Substitutions in a minibinder against a Cytophagales porin family protein

The target was a porin family protein from Cytophagales.

Target sequence: MKVIMALLLLVSAYGVSQAQFYYKNSAGARVGYTTAATYKHFITEEQAMELMVSNRNNGLQFTHLYLFHRPIAIGFNDDFYFFYGVGGHIGFESFLDQKLAEQSFPLSNSPIREFDTEERSFFTMGVNTTIGMEYRLLKLPATIGIDIKPYLDFIGMRRTKMRFWDTALTLKYIF

Starting binder sequence: SHEAIRILQMWLRGAVELQAEVQVKYDAAKKKVEEAPSEQAENELEMNEDMLEQLSILQRNYRIMIAVIAAHN

All structures and binding outcomes here were predicted by computation, and none was measured.

The first design combined I7V and I69L. In the starting binder, I7 on the first helix lay against target I72 and F80, and I69 on the second helix against target Y135. Bearing these substitutions, the binder was predicted to bind far less strongly, and both were dropped. It could not be placed on the target with confidence. Valine is shorter than isoleucine and leucine branches differently, so either may have spoiled a close fit against an aromatic ring.

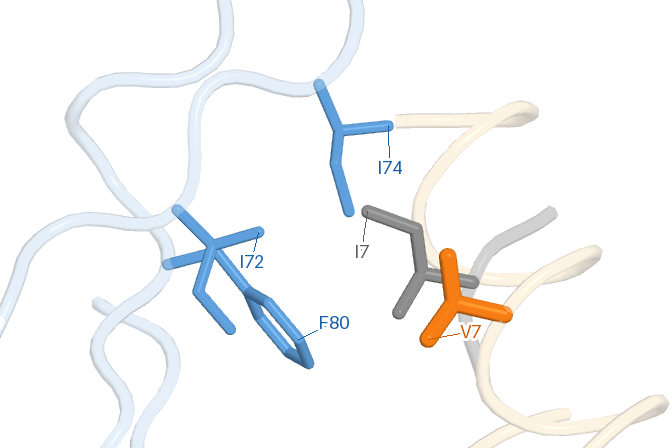
I7V near target I72, I74 and F80, with the old side chain in gray, the new one in orange and target residues in blue. Throughout, dashed lines are the polar contacts of just the one model drawn; the text counts only contacts that most of the models share.

The next design made Y62F, at a second-helix tyrosine that touched target I146. As a result, predicted affinity rose, and this became the best design so far. F62 kept the contact, while binder L58 also reached I146, binder E3 met target A73, and binder M65 left target Y135. Removing the hydroxyl probably suited this nonpolar patch while preserving the ring.

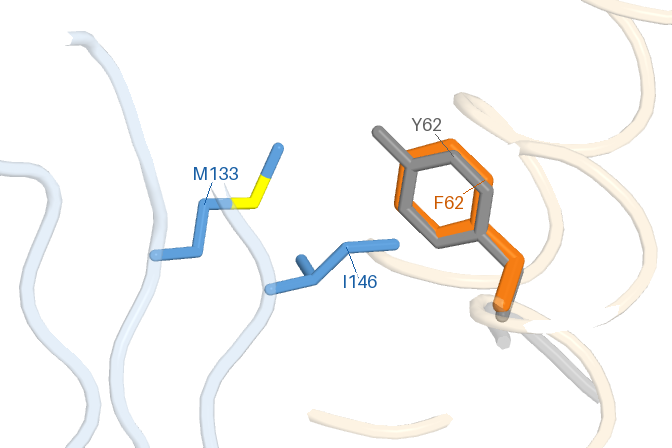
Y62F beside target M133 and I146.

N48L and H72D followed, both on the second helix. N48 had no lasting contact with the target, and H72 rested on target L140. Versus the best design so far, the pair was predicted to bind better, and both were carried forward. L48 remained out of contact, but D72 lay along target L137, L138 and K139, hydrogen bonding to the backbone of the latter two. Binder E3 and V68 lost their contacts with target A73 and L137, and binder N73 its hydrogen bond to target Y135. A carboxylate readily accepts hydrogen bonds from a loop's exposed amides, making D72 the likelier contributor, though it was not tested alone.

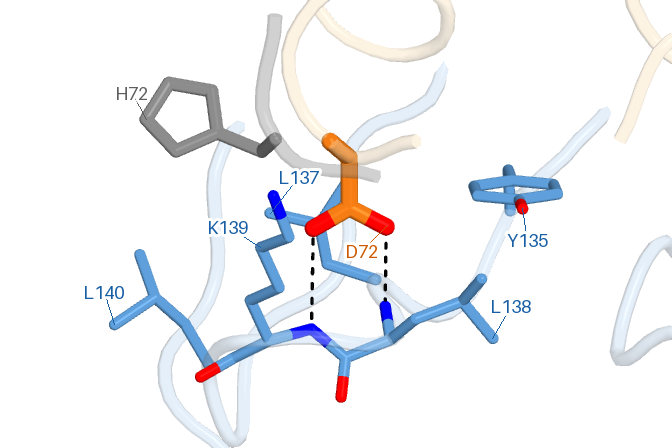
H72D among target Y135, L137, L138, K139 and L140.

Another design brought together L18V, I64M and A71M. Binder I64 sat on target L169, while L18 and A71 only grazed target W165 and K139, respectively. When it came to these substitutions, modelled binding stayed about where it was, and none was kept. V18 had no stable contact, M71 still grazed K139, and M64 still covered L169, suggesting that another sizeable nonpolar side chain could do isoleucine's job.

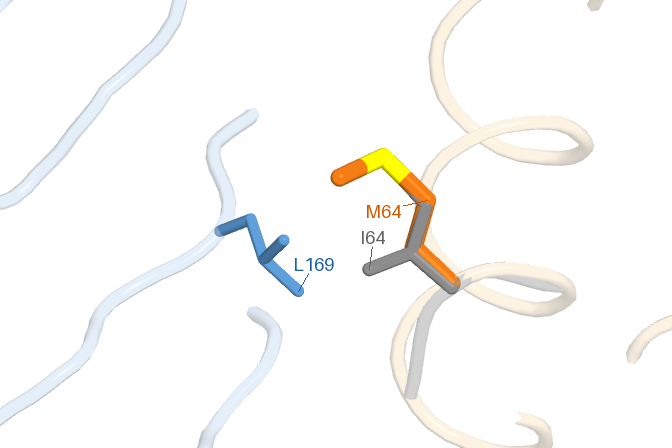
I64M next to target L169.

E3T changed a first-helix glutamate that brushed target I74. With this substitution, the complex was expected to form about as readily, and E3 was retained. T3 brushed target A73 instead. Neither side chain made much contact, which probably explained why removing the charge mattered little.

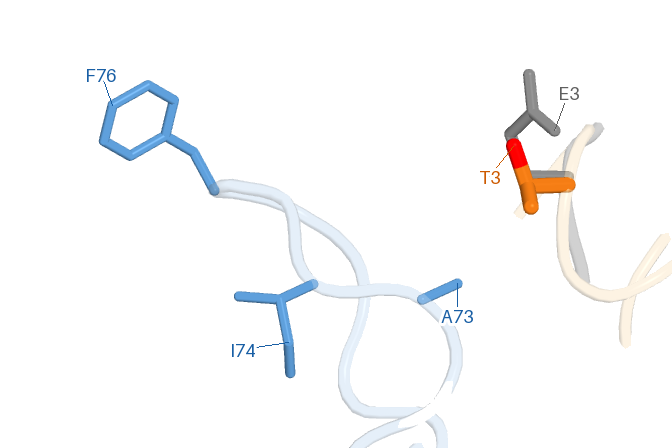
E3T near target A73, I74 and F76.

I64N then replaced the binder isoleucine lying on target L169. Adding it was predicted to make binding far weaker, so I64 stayed. No reliable bound structure emerged. Since methionine had been tolerated here, the likely trouble was that short, polar asparagine could not supply the hydrophobic cover that L169 needed.

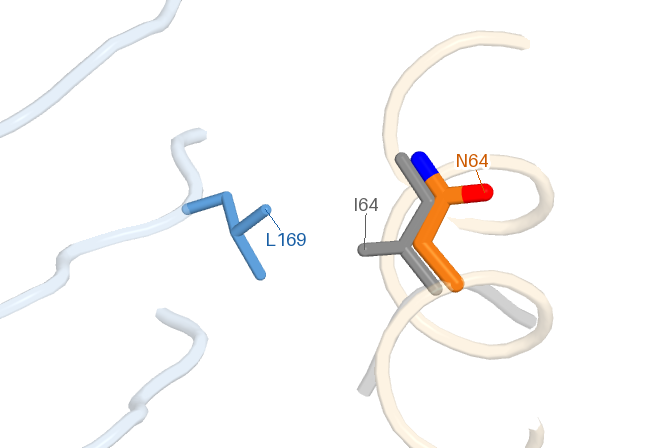
I64N beside target L169, with the variant overlaid on the earlier design's pose.

The next design paired F62W with D72S. Binder F62 touched target I146, and binder D72 held the target loop from L137 to K139. Bearing both substitutions, the binder was predicted to bind less strongly, and neither was adopted. W62 touched target M133 as well as I146, whereas S72 kept only L137 and made neither backbone hydrogen bond. Losing that hold on the loop was a plausible cause, although the bulkier ring could also have contributed.

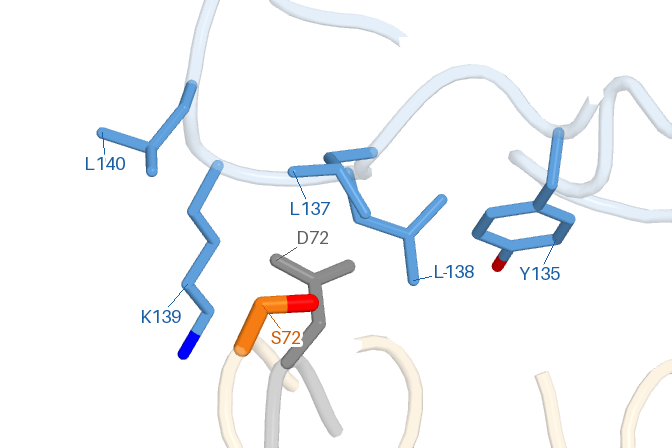
D72S among target Y135, L137, L138, K139 and L140.

Q54N and N61P both fell within the second helix, where Q54 touched target W165 and N61 touched target I146 and L169. As a result of the pair, much predicted affinity was lost, and the design was set aside. Both new residues kept those contacts, and N54 added a hydrogen bond to target R163. However, binder D50 lost its salt bridge to R163, and binder L58 shifted from target I146 to I148. Proline lacks the amide hydrogen that a helix relies on and may have distorted this one, but its effect could not be separated from that of N54.

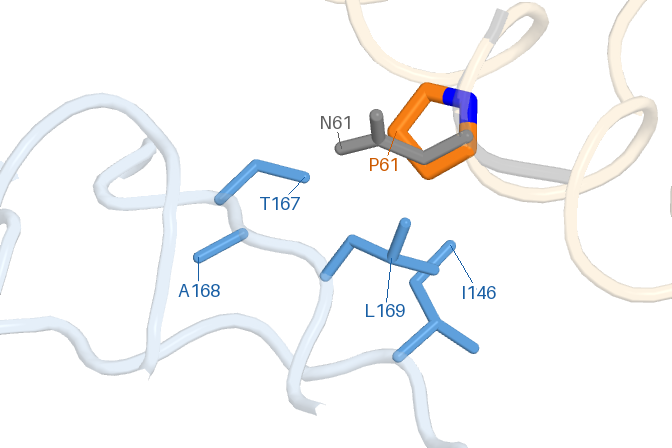
N61P near target I146, T167, A168 and L169.

S1A and L18M altered the binder's first residue, which lay on target Y135, and the leucine that skimmed target W165. Versus the best design so far, this one was predicted to bind about equally well and was not kept. A1 only skimmed Y135, while M18 settled against W165 and binder E3 against target A73. These small changes may have offset one another, or simply mattered little.

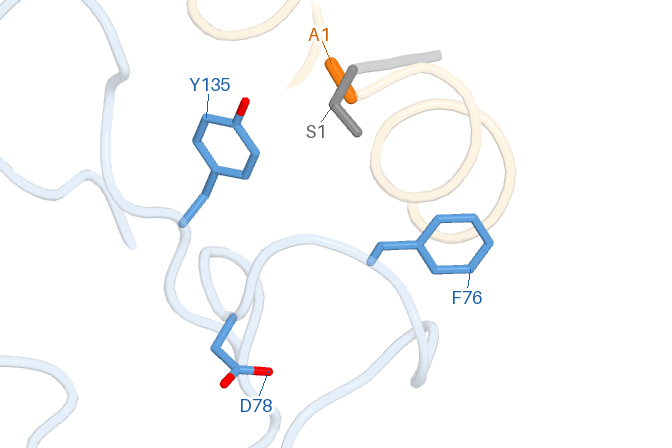
S1A near target F76, D78 and Y135.

E3D, I64Q and I69N came together. Binder E3 had lightly touched target I74, while I64 and I69 covered target L169 and Y135. With this trio, computed binding got far worse, and all were discarded. The complex was too uncertain for contacts to be read. Polar amides had replaced both hydrophobic side chains, a likely cost in view of I64N, although no single substitution could be blamed.

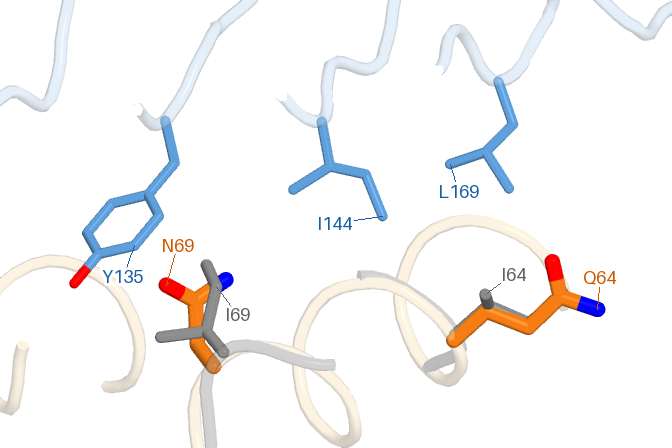
I69N and I64Q with target Y135, I144 and L169, the variant overlaid on the earlier design's pose.

The following design carried E3F and M65K. In contrast to the glancing contact of E3 with target I74, binder M65 lay across target E134, I144, G145 and I146. Once the binder underwent these substitutions, its complex was expected to form far less readily, and neither went forward. No dependable placement was found. Lysine probably put a charge on a largely nonpolar stretch of strand, where shedding water would be costly, though an effect of F3 could not be excluded.

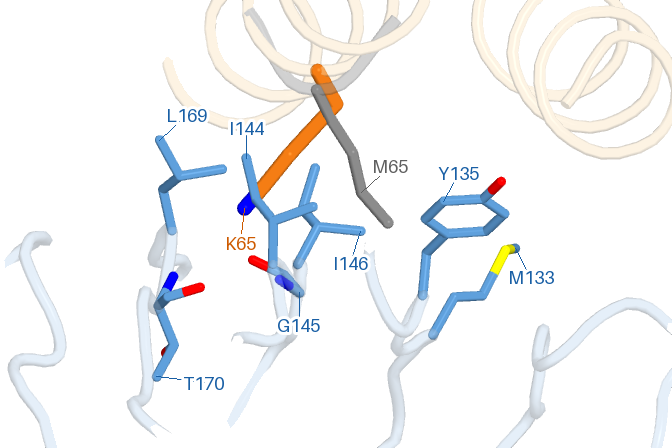
M65K with target M133, Y135, I144, G145, I146, L169 and T170, the variant overlaid on the earlier design's pose.

A4E changed a first-helix alanine that rested against target F80 and Y135. Adding it made essentially no difference to predicted binding, and A4 was retained. E4 kept both contacts but came near the like charge of target D79. Binder D72 gained a hydrogen bond to target Y135, and binder L58 lost touch with target I146. Glutamate's methylene groups may have stood in for alanine, with any repulsion being small or compensated.

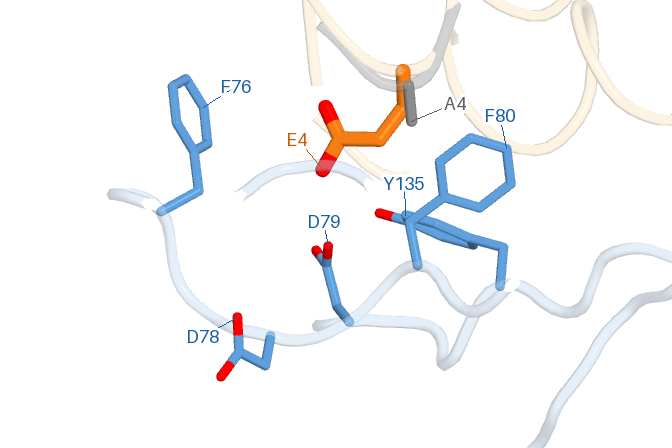
A4E among target F76, D78, D79, F80 and Y135.

L58E was then combined with I69L, at binder positions touching target I146 and Y135, respectively. Bearing these substitutions, the binder was predicted to bind far less strongly, and the best design so far stood. Its position on the target was unresolved. A carboxylate against I146 would probably be unfavorable, but I69L had also appeared in the much weaker first design, so either or both could have been responsible.

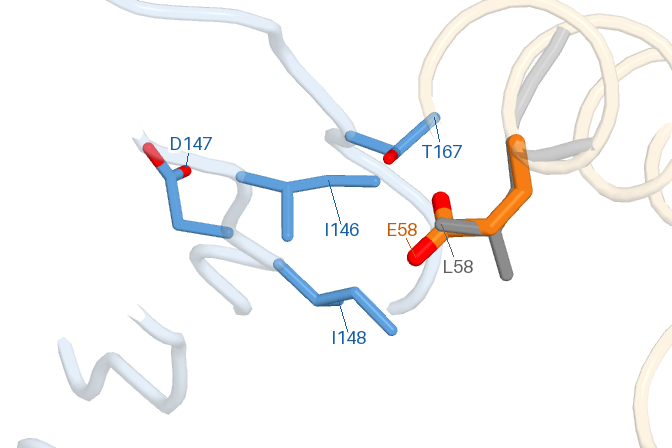
L58E with target I146, D147, I148 and T167, the variant overlaid on the earlier design's pose.

M47D, E53K and N61H were made together on the second helix. M47 and E53 had no persistent target contacts, and N61 touched target I146 and L169. As a result of these substitutions, predicted affinity increased, and all three were carried forward. D47 and K53 stayed out of contact, while H61 kept both partners and added target A168. The larger ring may have covered the strands more fully, although the altered charges could have helped indirectly.

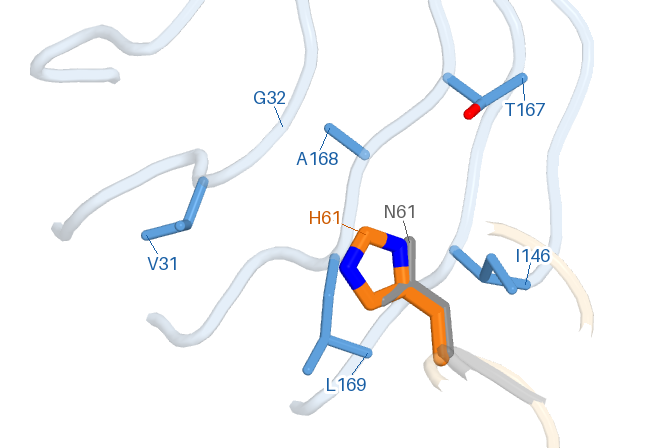
N61H near target V31, G32, I146, T167, A168 and L169.

A15V, E42L and I57L changed binder residues that had no consistent target contact in the best design so far. Versus that design, the variant was predicted to bind about equally well, and it was not adopted. L57 just reached target T167, while V15 and L42 stayed clear. Extra hydrophobicity apparently offered little where it did not meet the target.

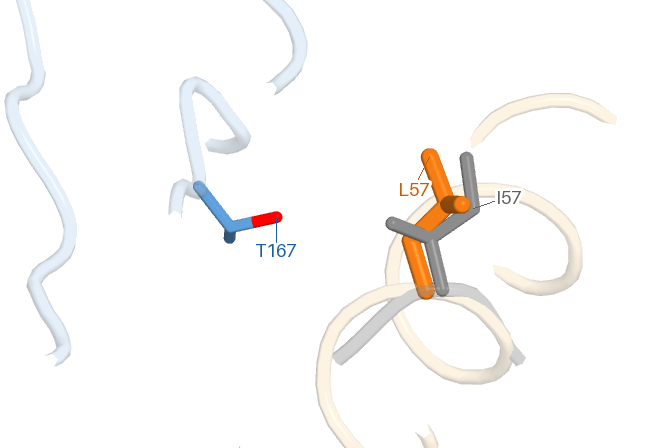
I57L beside target T167.

W11F was also tried with I57L. Binder W11 lay on target M133, and I57 had no steady partner. When it came to this pair, modelled binding stayed about level, and neither was kept. F11 still lay on M133 and L57 made no lasting contact. Binder Q54 gained a hydrogen bond to target T167, and binder V68 touched target L137, without evident benefit. A smaller aromatic ring seemed sufficient at position 11.

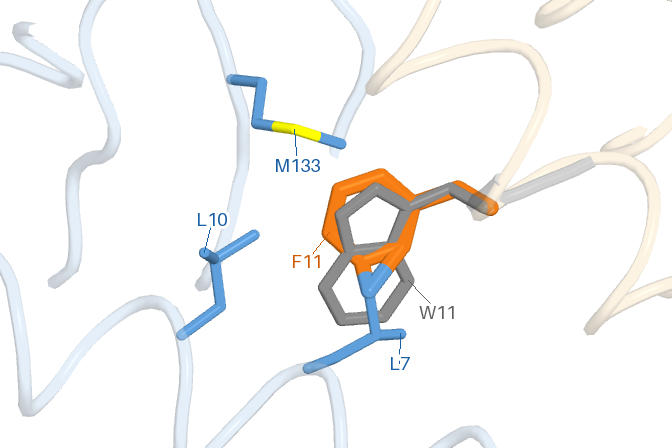
W11F with target L7, L10 and M133, the old binder overlaid on the new pose.

The best design overall carried M47D, N48L, E53K, N61H, Y62F and H72D. It was predicted to bind far better than the starting binder, with a confidently modelled interface.

Final binder sequence: SHEAIRILQMWLRGAVELQAEVQVKYDAAKKKVEEAPSEQAENELEDLEDMLKQLSILQRHFRIMIAVIAADN

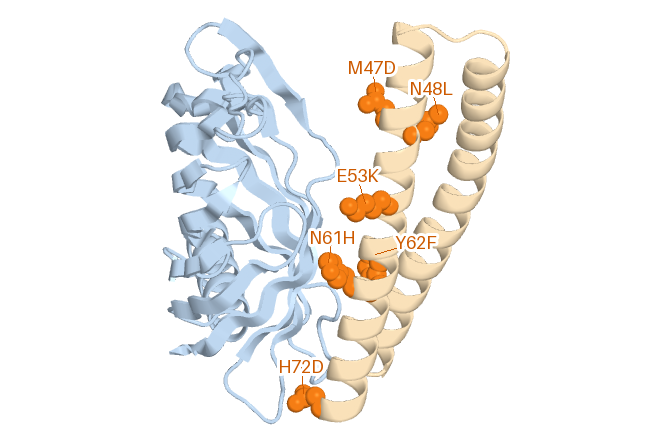
The whole final complex, with the target in pale blue, the binder in pale orange and side chains that differ from the start as orange spheres.

The predictions favored a mostly hydrophobic helical face laid across the target's strands. On the binder's second helix, L58, F62 and M65 gathered around target I146, while I64, V68 and I69 covered target L169, I144 and Y135, respectively. Phenylalanine was preferred to tyrosine at 62, and isoleucine or methionine served at 64. Histidine at 61, reaching target I146, A168 and L169, belonged to a favored combination. On the first helix, A4, I7 and L8 met target F80, with glutamate tolerated at 4, and either tryptophan or phenylalanine at 11 covered target M133.

Polar contacts flanked this core. On one side, binder D50 paired with target R163, near where binder M51, Q54 and L55 met target W165. On the other, the favored designs had aspartate at 72, hydrogen bonded to the backbone of target L138 and K139.

The clearest thing the predictions disfavored was a short polar residue at binder position 64. Combined substitutions also argued, less directly, against charges at 58 or 65, proline at 61, serine at 72, and replacing the isoleucines at 7 or 69. Overall, they favored keeping the core largely nonpolar and the helix unbroken, with charged groups at the edges where the target offered a partner.